Mutating a minibinder against a bacterial DUF493 protein

The binder covers a patch of beta strands and an adjoining lysine-rich loop on a bacterial DUF493 domain-containing protein. The strands offer hydrophobic side chains, while the loop presents positive charges and a tyrosine.

Target sequence: MKEKPKIDYPCEWSYTIITTDSDGMMKEVENLLGGKEYILTLSKKSSKGKYTSYNLTIMVKDEEERNSYFQGLQSINLIKFLI

Starting binder, a helical design of 94 residues: SKKEMQKLKDLKVETLILIGEIADLWVKLSGLSGGEALFKSEKEAAKWGKELMAKGKRFKKIHDTPMSVKDAIKKLEKLYKELKKMEKELEKYQ

A model of the two together, with the target as the first chain:
């Protein structure tokens, strides 16, 4: 098994969100995370203007919480790609 | 390096966006977003759809497989070039 990086928790973690519906995505992220402090920052718009990427930064207390946020974000249909 | 990590992150985003744009073009050419189908047959549409799915699987493999930042960049640059070529070929149907 390959060595994985060690992460010192708590820490800031960032997810990359790609969507075609920015306002809807923002609403669904707020529904998921409204009790938490997070930063959602526009990163890039595609040359054709349809796709927009965002960085979502949030404090995670441990690996379980980090994975829980990822899984919650995956359930949002408006997120076309999540990494 | 930090510069290479940022390049890798940017390349991943650009590659995913390009995959999405090609998928949208494929849907349009297949007549699935309204309007006339522009592929010559359903078989031709399926051939392109299969190729697009293969590109998506290759992205996922690169993203999920532990490898050096330099190796990941090299693989994604090759995939990106192939996607640009695919986009140009699909644009000919319009």
């Amino acid at each position: 098994m390959k060595e994985k990086p060690k992460i010192d928790y708590p820490c800031e973690w960032s997810y990359t969100i790609i969507t075609t519906d920015s306002d809807g995505m923002m609403k669904e992220v707020e529904n998921l995370l409204g009790g938490k402090e997070y930063i959602l920052t526009l990163s890039k718009k595609s040359s054709k203007g349809k796709y927009t990427s965002y960085n979502l930064t949030i404090m995670v207390k441990d690996e379980e919480e980090r994975n829980s946020y990822f899984q919650g974000l995956q359930s949002i249909n408006l997120i076309k790609f999540l990494i | 390096s930090k510069k290479e990590m940022q390049k890798l992150k940017d390349l991943k985003v650009e590659t995913l966006i390009l995959i999405g744009e090609i998928a949208d073009l494929w849907v349009k050419l297949s007549g699935l977003s309204g309007g006339e189908a522009l592929f010559k047959s359903e078989k031709e549409a399926a051939k392109w759809g299969k190729e697009l799915m293969a590109k998506g699987k290759r992205f996922k493999k690169i993203h999920d497989t532990p490898m050096s930042v330099k190796d990941a960049i090299k693989k994604l640059e090759k995939l990106y070039k192939e996607l640009k070529k695919m986009e140009k070929e699909l644009e000919k149907y319009q």

All structures and effects here are computed, and no experiment confirms them. Each variant is compared with the parent, the best design so far. Mutations are always in the binder, whose first helix (helix 1) makes most of the contacts.

Variant 1 has glutamine in place of Leu16, alanine in place of Gly20 and glutamine in place of Glu87. Predicted affinity decreases sharply, and no reliable complex emerges. In the parent, Leu16 rests on the target's Ile18, Phe81 and Ile83, a greasy patch that probably suits a polar amide poorly. Gly20's backbone hydrogen bonds to target Tyr51 and Glu87 pairs with target Lys48, so the loss could have several sources.

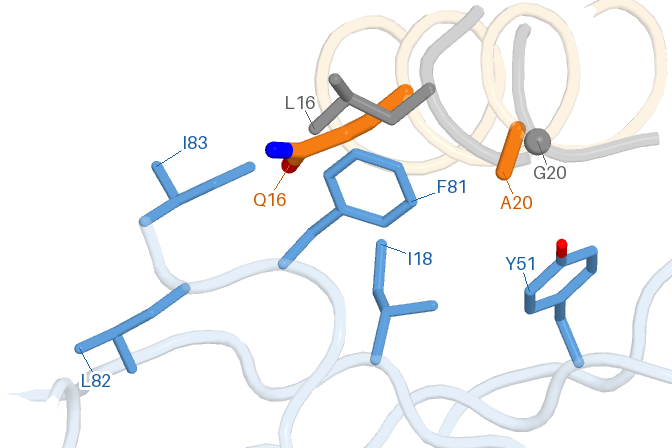
Glutamine at 16 and alanine at 20 near target Ile18, Tyr51, Phe81 and Ile83, with old side chains gray, new ones orange and target residues blue. Throughout, dashed lines are the polar contacts of just the one model drawn; the text follows the consensus of the predictions, so the two can differ.

Variant 2 puts aspartate in place of Leu16 and leucine in place of Pro66. Predicted affinity falls steeply, with the binding mode unresolved. Pro66, in a loop, only grazes target Lys2, so the likelier cause is the cost of burying a charge on the hydrophobic patch.

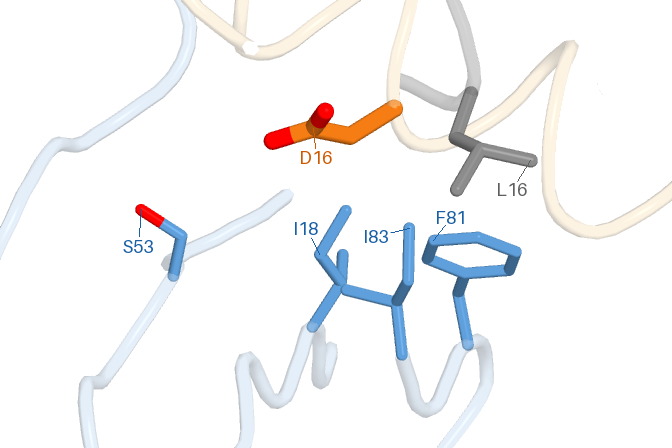
Aspartate in place of Leu16, with target Ile18, Phe81 and Ile83.

Variant 3 carries valine in place of Gly20, aspartate in place of Glu21 and glutamate in place of Asp24. The result is a large decrease in predicted affinity and no dependable placement. All three parent residues touch target Tyr51, while Glu21 also lies against target Lys48 and Asp24 forms a salt bridge with target Lys50. The charges are preserved, so altered reach or valine's branched bulk may be responsible.

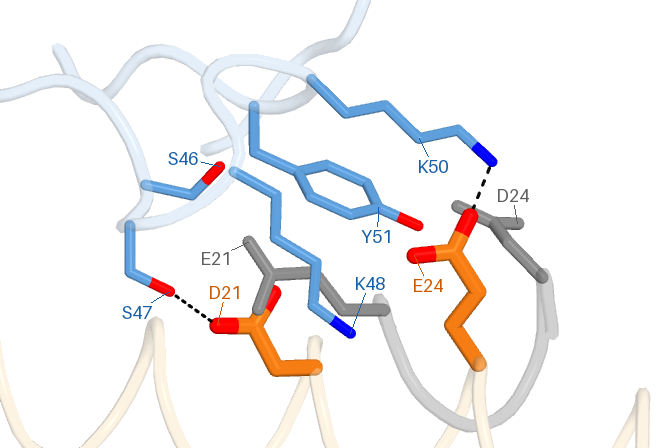
Aspartate at 21 and glutamate at 24 beside target Lys48, Lys50 and Tyr51.

With tyrosine in place of Ile17 and proline in place of Glu21, variant 4 shows much lower predicted affinity. Its docking is uncertain. Ile17 ordinarily sits against the target's Ile18, Ser46 and Tyr51, but tyrosine is hard to judge here because proline, lacking a backbone NH, may disrupt helix 1.

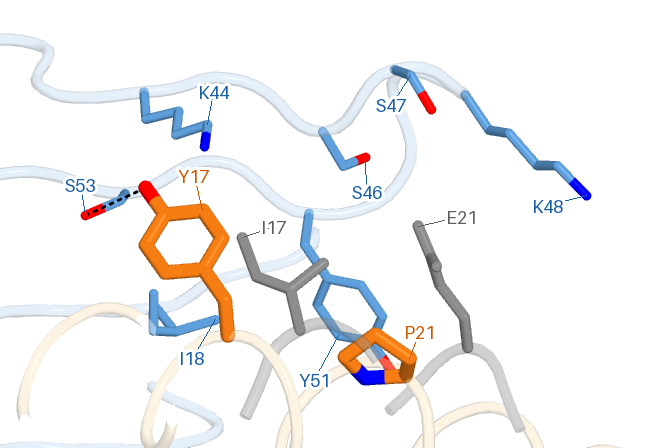
Tyrosine at 17 and proline at 21, with target Ile18, Ser46, Lys48 and Tyr51.

Variant 5 introduces isoleucine in place of Glu14, aspartate in place of Glu21 and phenylalanine in place of Glu91. Predicted affinity decreases greatly, leaving no trustworthy structure. Isoleucine cannot keep Glu14's salt bridge to target Lys44, and the other mutations shorten or remove acids near target Lys48. Poorer charge complementarity is a plausible explanation.

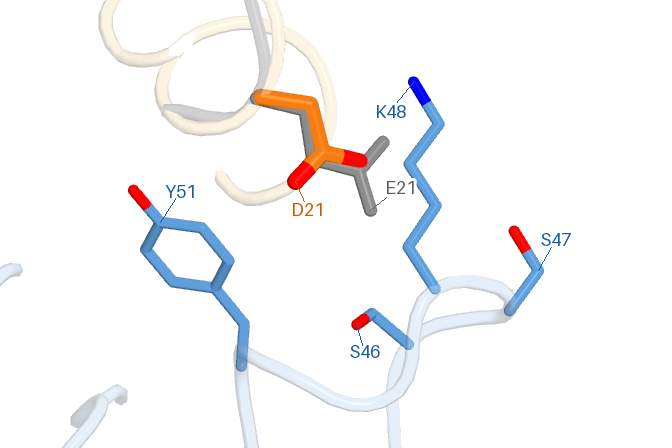
Aspartate in place of Glu21, overlaid on the parent's pose near target Ser46, Lys48 and Tyr51.

In variant 6, serine in place of Val13 and threonine in place of Asp24 bring a steep drop in predicted affinity. The binder finds no convincing position. Val13 merely brushes the target's strands, whereas Asp24 bonds to target Lys50 and Tyr51, making the lost carboxylate the stronger suspect.

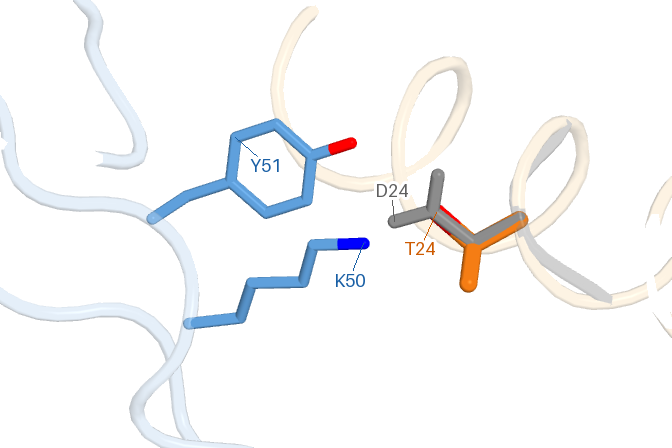
Threonine in place of Asp24, overlaid on the parent's pose beside target Lys50 and Tyr51.

Variant 7 has alanine in place of Gly20 and lysine in place of Tyr93. Predicted affinity increases. Glycine's backbone hydrogen bond to target Tyr51 gives way to a methyl group nestled against target Tyr51 and Phe81, and binder Lys9 gains a hydrogen bond to target Asn55. Position 93 makes no lasting contact either way, so alanine probably matters more, filling a small gap and favoring the helix. This suggests that variant 1 suffered from its other mutations. Both changes enter the new parent.

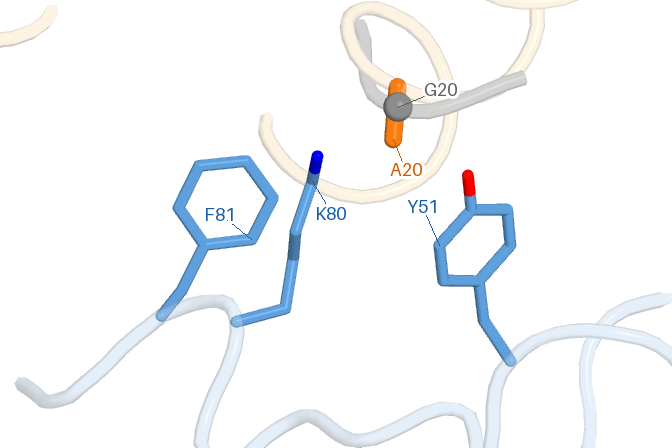
Alanine in place of Gly20, with target Tyr51 and Phe81.

Variant 8 places tryptophan at 21 and tyrosine at 91, both in place of glutamate. Predicted affinity is far lower, and the complex is poorly defined. In this parent Glu21 leans on target Tyr51 and Glu91 skims target Lys48. Bulky neutral rings may crowd the loop while removing charges that complement it.

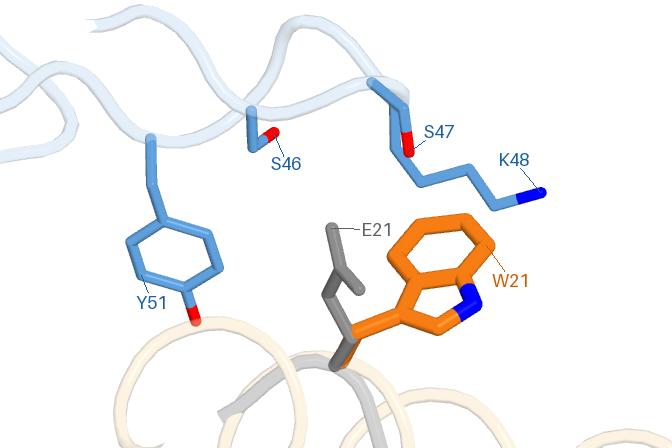
Tryptophan in place of Glu21, near target Ser46, Lys48 and Tyr51.

Variant 9 tries alanine in place of Val13 and aspartate in place of Glu14. Predicted affinity decreases substantially. Aspartate keeps the salt bridge to target Lys44, and alanine, like valine, touches the strands lightly. Binder Lys9 loses its hydrogen bond to target Asn55, while Glu21 gains one to target Ser46. These modest shifts do not explain so large a loss.

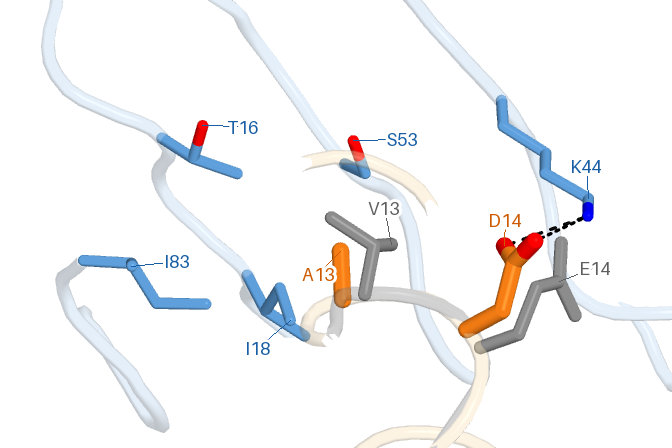
Alanine at 13 and aspartate at 14, with target Thr16, Ile18, Lys44 and Ile83.

Variant 10 combines phenylalanine in place of Ile17, valine in place of Lys28 and glutamate in place of Trp48. Predicted affinity increases strongly. The ring keeps isoleucine's contacts with target Ile18, Ser46 and Tyr51 and extends to target Lys44, Lys45, Thr52 and Ser53. Binder Glu21 now hydrogen bonds to target Ser46 and the backbone of target Lys48, and Asp24 settles against target Tyr51, although the bonds made by binder Lys9 and Glu87 disappear. Binder positions 28 and 48 make no persistent target contact, so the ring's broader coverage is the likeliest cause, though it is not tested alone. All three mutations are carried forward.

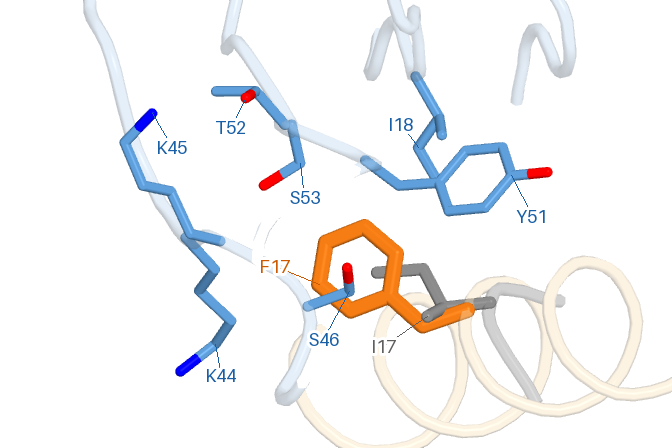
Phenylalanine in place of Ile17, among target Ile18, Lys44, Lys45, Ser46, Tyr51, Thr52 and Ser53.

Variant 11 has methionine in place of Phe17, glycine in place of Ala20 and alanine in place of Gly56. Predicted affinity decreases. Methionine reaches the same target residues as phenylalanine, but its flexible chain may fit them less snugly. Glycine recovers its backbone bond to target Tyr51 and gives up alanine's packing on Tyr51 and Phe81. Position 56 stays out of the interface, and a new salt bridge from binder Glu91 to target Lys48 evidently does not compensate.

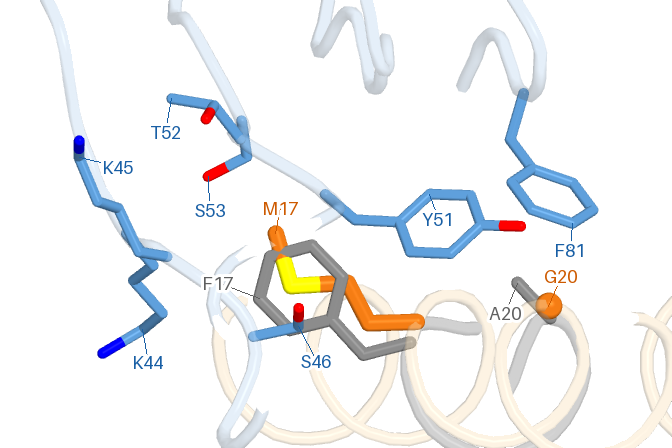
Methionine at 17 and glycine at 20, with target Ser46, Tyr51, Ser53 and Phe81.

Threonine in place of Leu16 and alanine in place of Glu91 make variant 12, whose predicted affinity also declines. Threonine still meets target Ile18 and Phe81 but no longer reaches Ile83, and alanine loses a faint contact with target Lys48. The shorter, more polar residue at 16 probably covers the hydrophobic patch less well.

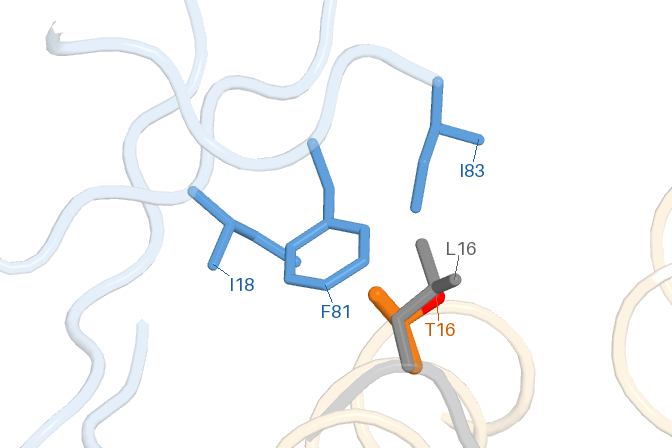
Threonine in place of Leu16, with target Ile18, Phe81 and Ile83.

Variant 13 uses isoleucine in place of Leu16 and histidine in place of Phe17. Predicted affinity drops heavily, and no credible arrangement is found. Both parent residues press on target Ile18. Isoleucine branches closer to the backbone and histidine is smaller and more polar, so either could spoil that fit.

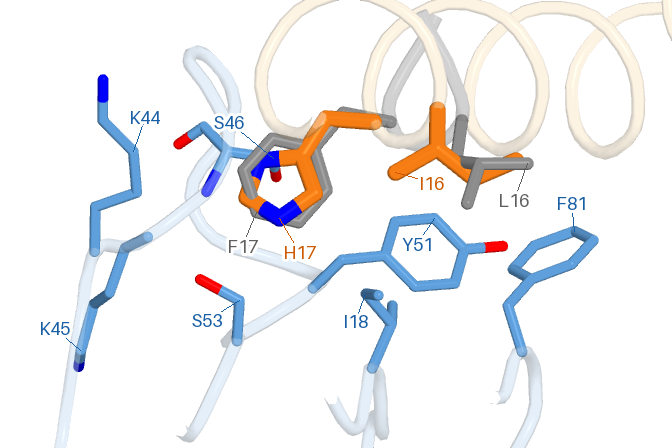
Isoleucine at 16 and histidine at 17, near target Ile18, Tyr51 and Phe81.

Variant 14 brings leucine in place of Phe17, threonine in place of Ala20 and leucine in place of Asp24. A large decrease in predicted affinity follows, without a settled binding mode. Each parent residue touches target Tyr51. The variant removes the flat ring, enlarges a closely packed side chain and forfeits the acid paired with target Lys50, and these effects cannot be separated.

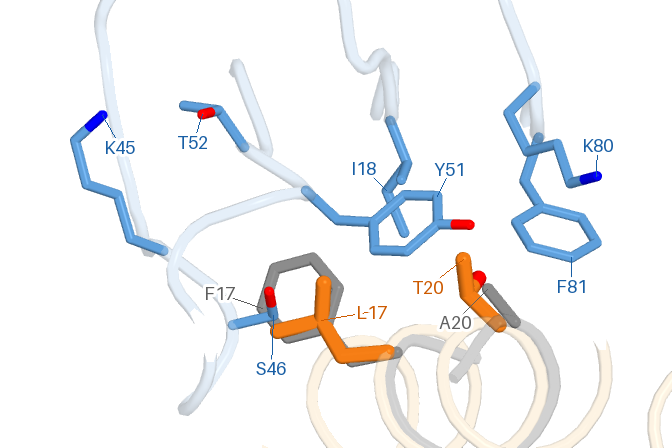
Leucine at 17 and threonine at 20, overlaid on the parent's pose near target Ile18, Tyr51 and Phe81.

For variant 15, with asparagine in place of Phe17, tyrosine in place of Ile19 and methionine in place of Asp24, predicted affinity is much reduced. No firm complex is modelled. Ile19 has only glancing contact with target Phe81, so losing the ring's broad packing and Asp24's polar bonds seems more important.

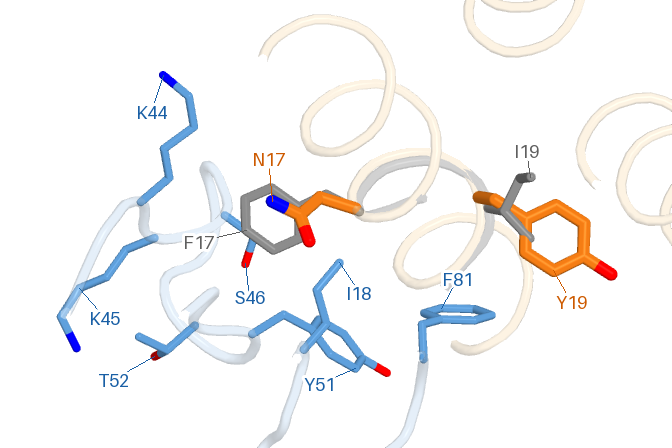
Asparagine at 17 and tyrosine at 19, overlaid on the parent's pose near target Ile18, Tyr51 and Phe81.

Variant 16 has aspartate in place of Glu21 and glutamate in place of Asp24. Predicted affinity decreases sharply. The shorter acid at 21 still touches target Lys48 but loses its hydrogen bonds to target Ser46 and the Lys48 backbone. The longer acid at 24 keeps the salt bridge to target Lys50, and both lose contact with target Tyr51. With charge unchanged, side-chain length appears to be critical.

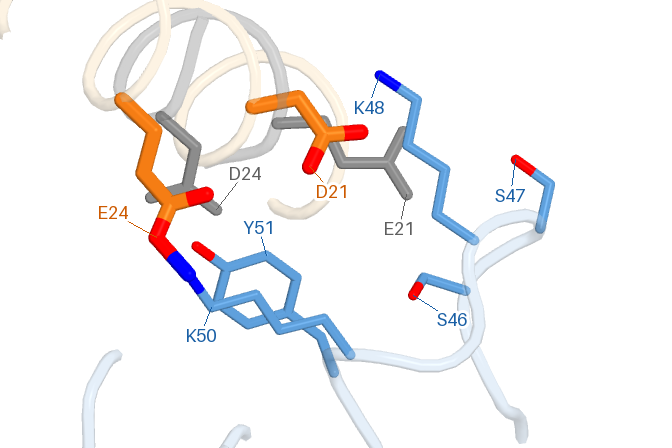
Aspartate at 21 and glutamate at 24, with target Ser46, Lys48, Lys50 and Tyr51.

Variant 17 puts phenylalanine in place of Asp10, methionine in place of Phe17 and leucine in place of Glu21. Predicted affinity falls a long way. The binder shifts, and none of these positions holds a stable contact. Methionine stays engaged in variant 11, so losing Asp10's salt bridge to target Lys44 and Glu21's hydrogen bonds probably contributes to the move.

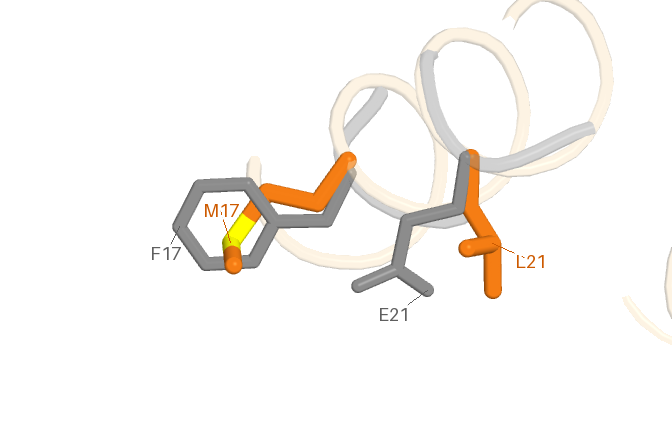
Methionine at 17 and leucine at 21, with the parent laid onto the new pose and no target residue close enough to draw.

The best design is variant 10, with far higher predicted affinity than the start and a confidently modelled interface. It carries Phe17, Ala20, Val28, Glu48 and Lys93.

Final sequence: SKKEMQKLKDLKVETLFLIAEIADLWVVLSGLSGGEALFKSEKEAAKEGKELMAKGKRFKKIHDTPMSVKDAIKKLEKLYKELKKMEKELEKKQ

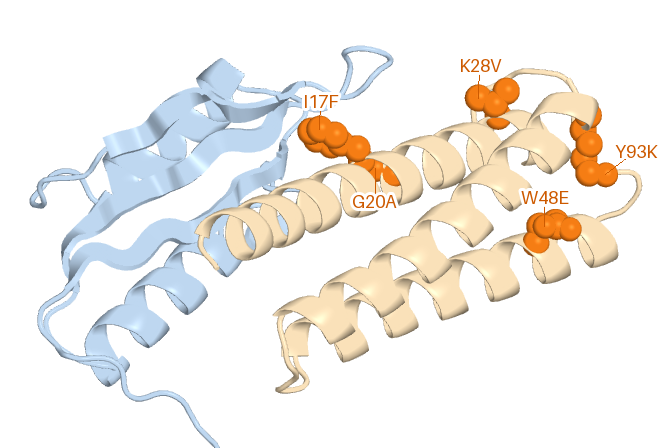
The whole final complex, with the target pale blue, the binder pale orange and side chains that differ from the start as orange spheres.

The predictions favor a hydrophobic center on helix 1: leucine at 16 over target Ile18, Phe81 and Ile83, phenylalanine at 17 spanning the strands and the loop's base, and a small alanine at 20 against target Tyr51 and Phe81. Binder Lys12, Phe59 and His63 help cover target Ile83.

Around that center they favor acids of particular lengths: Asp10 for target Lys44, Glu21 for target Ser46 and the Lys48 backbone, and Asp24 for target Lys50 and Tyr51. Although mutations are only tested in combination, the results advise against polar residues at 16 or 17, branched residues at 20, and neutralizing or exchanging the acids at 21 and 24.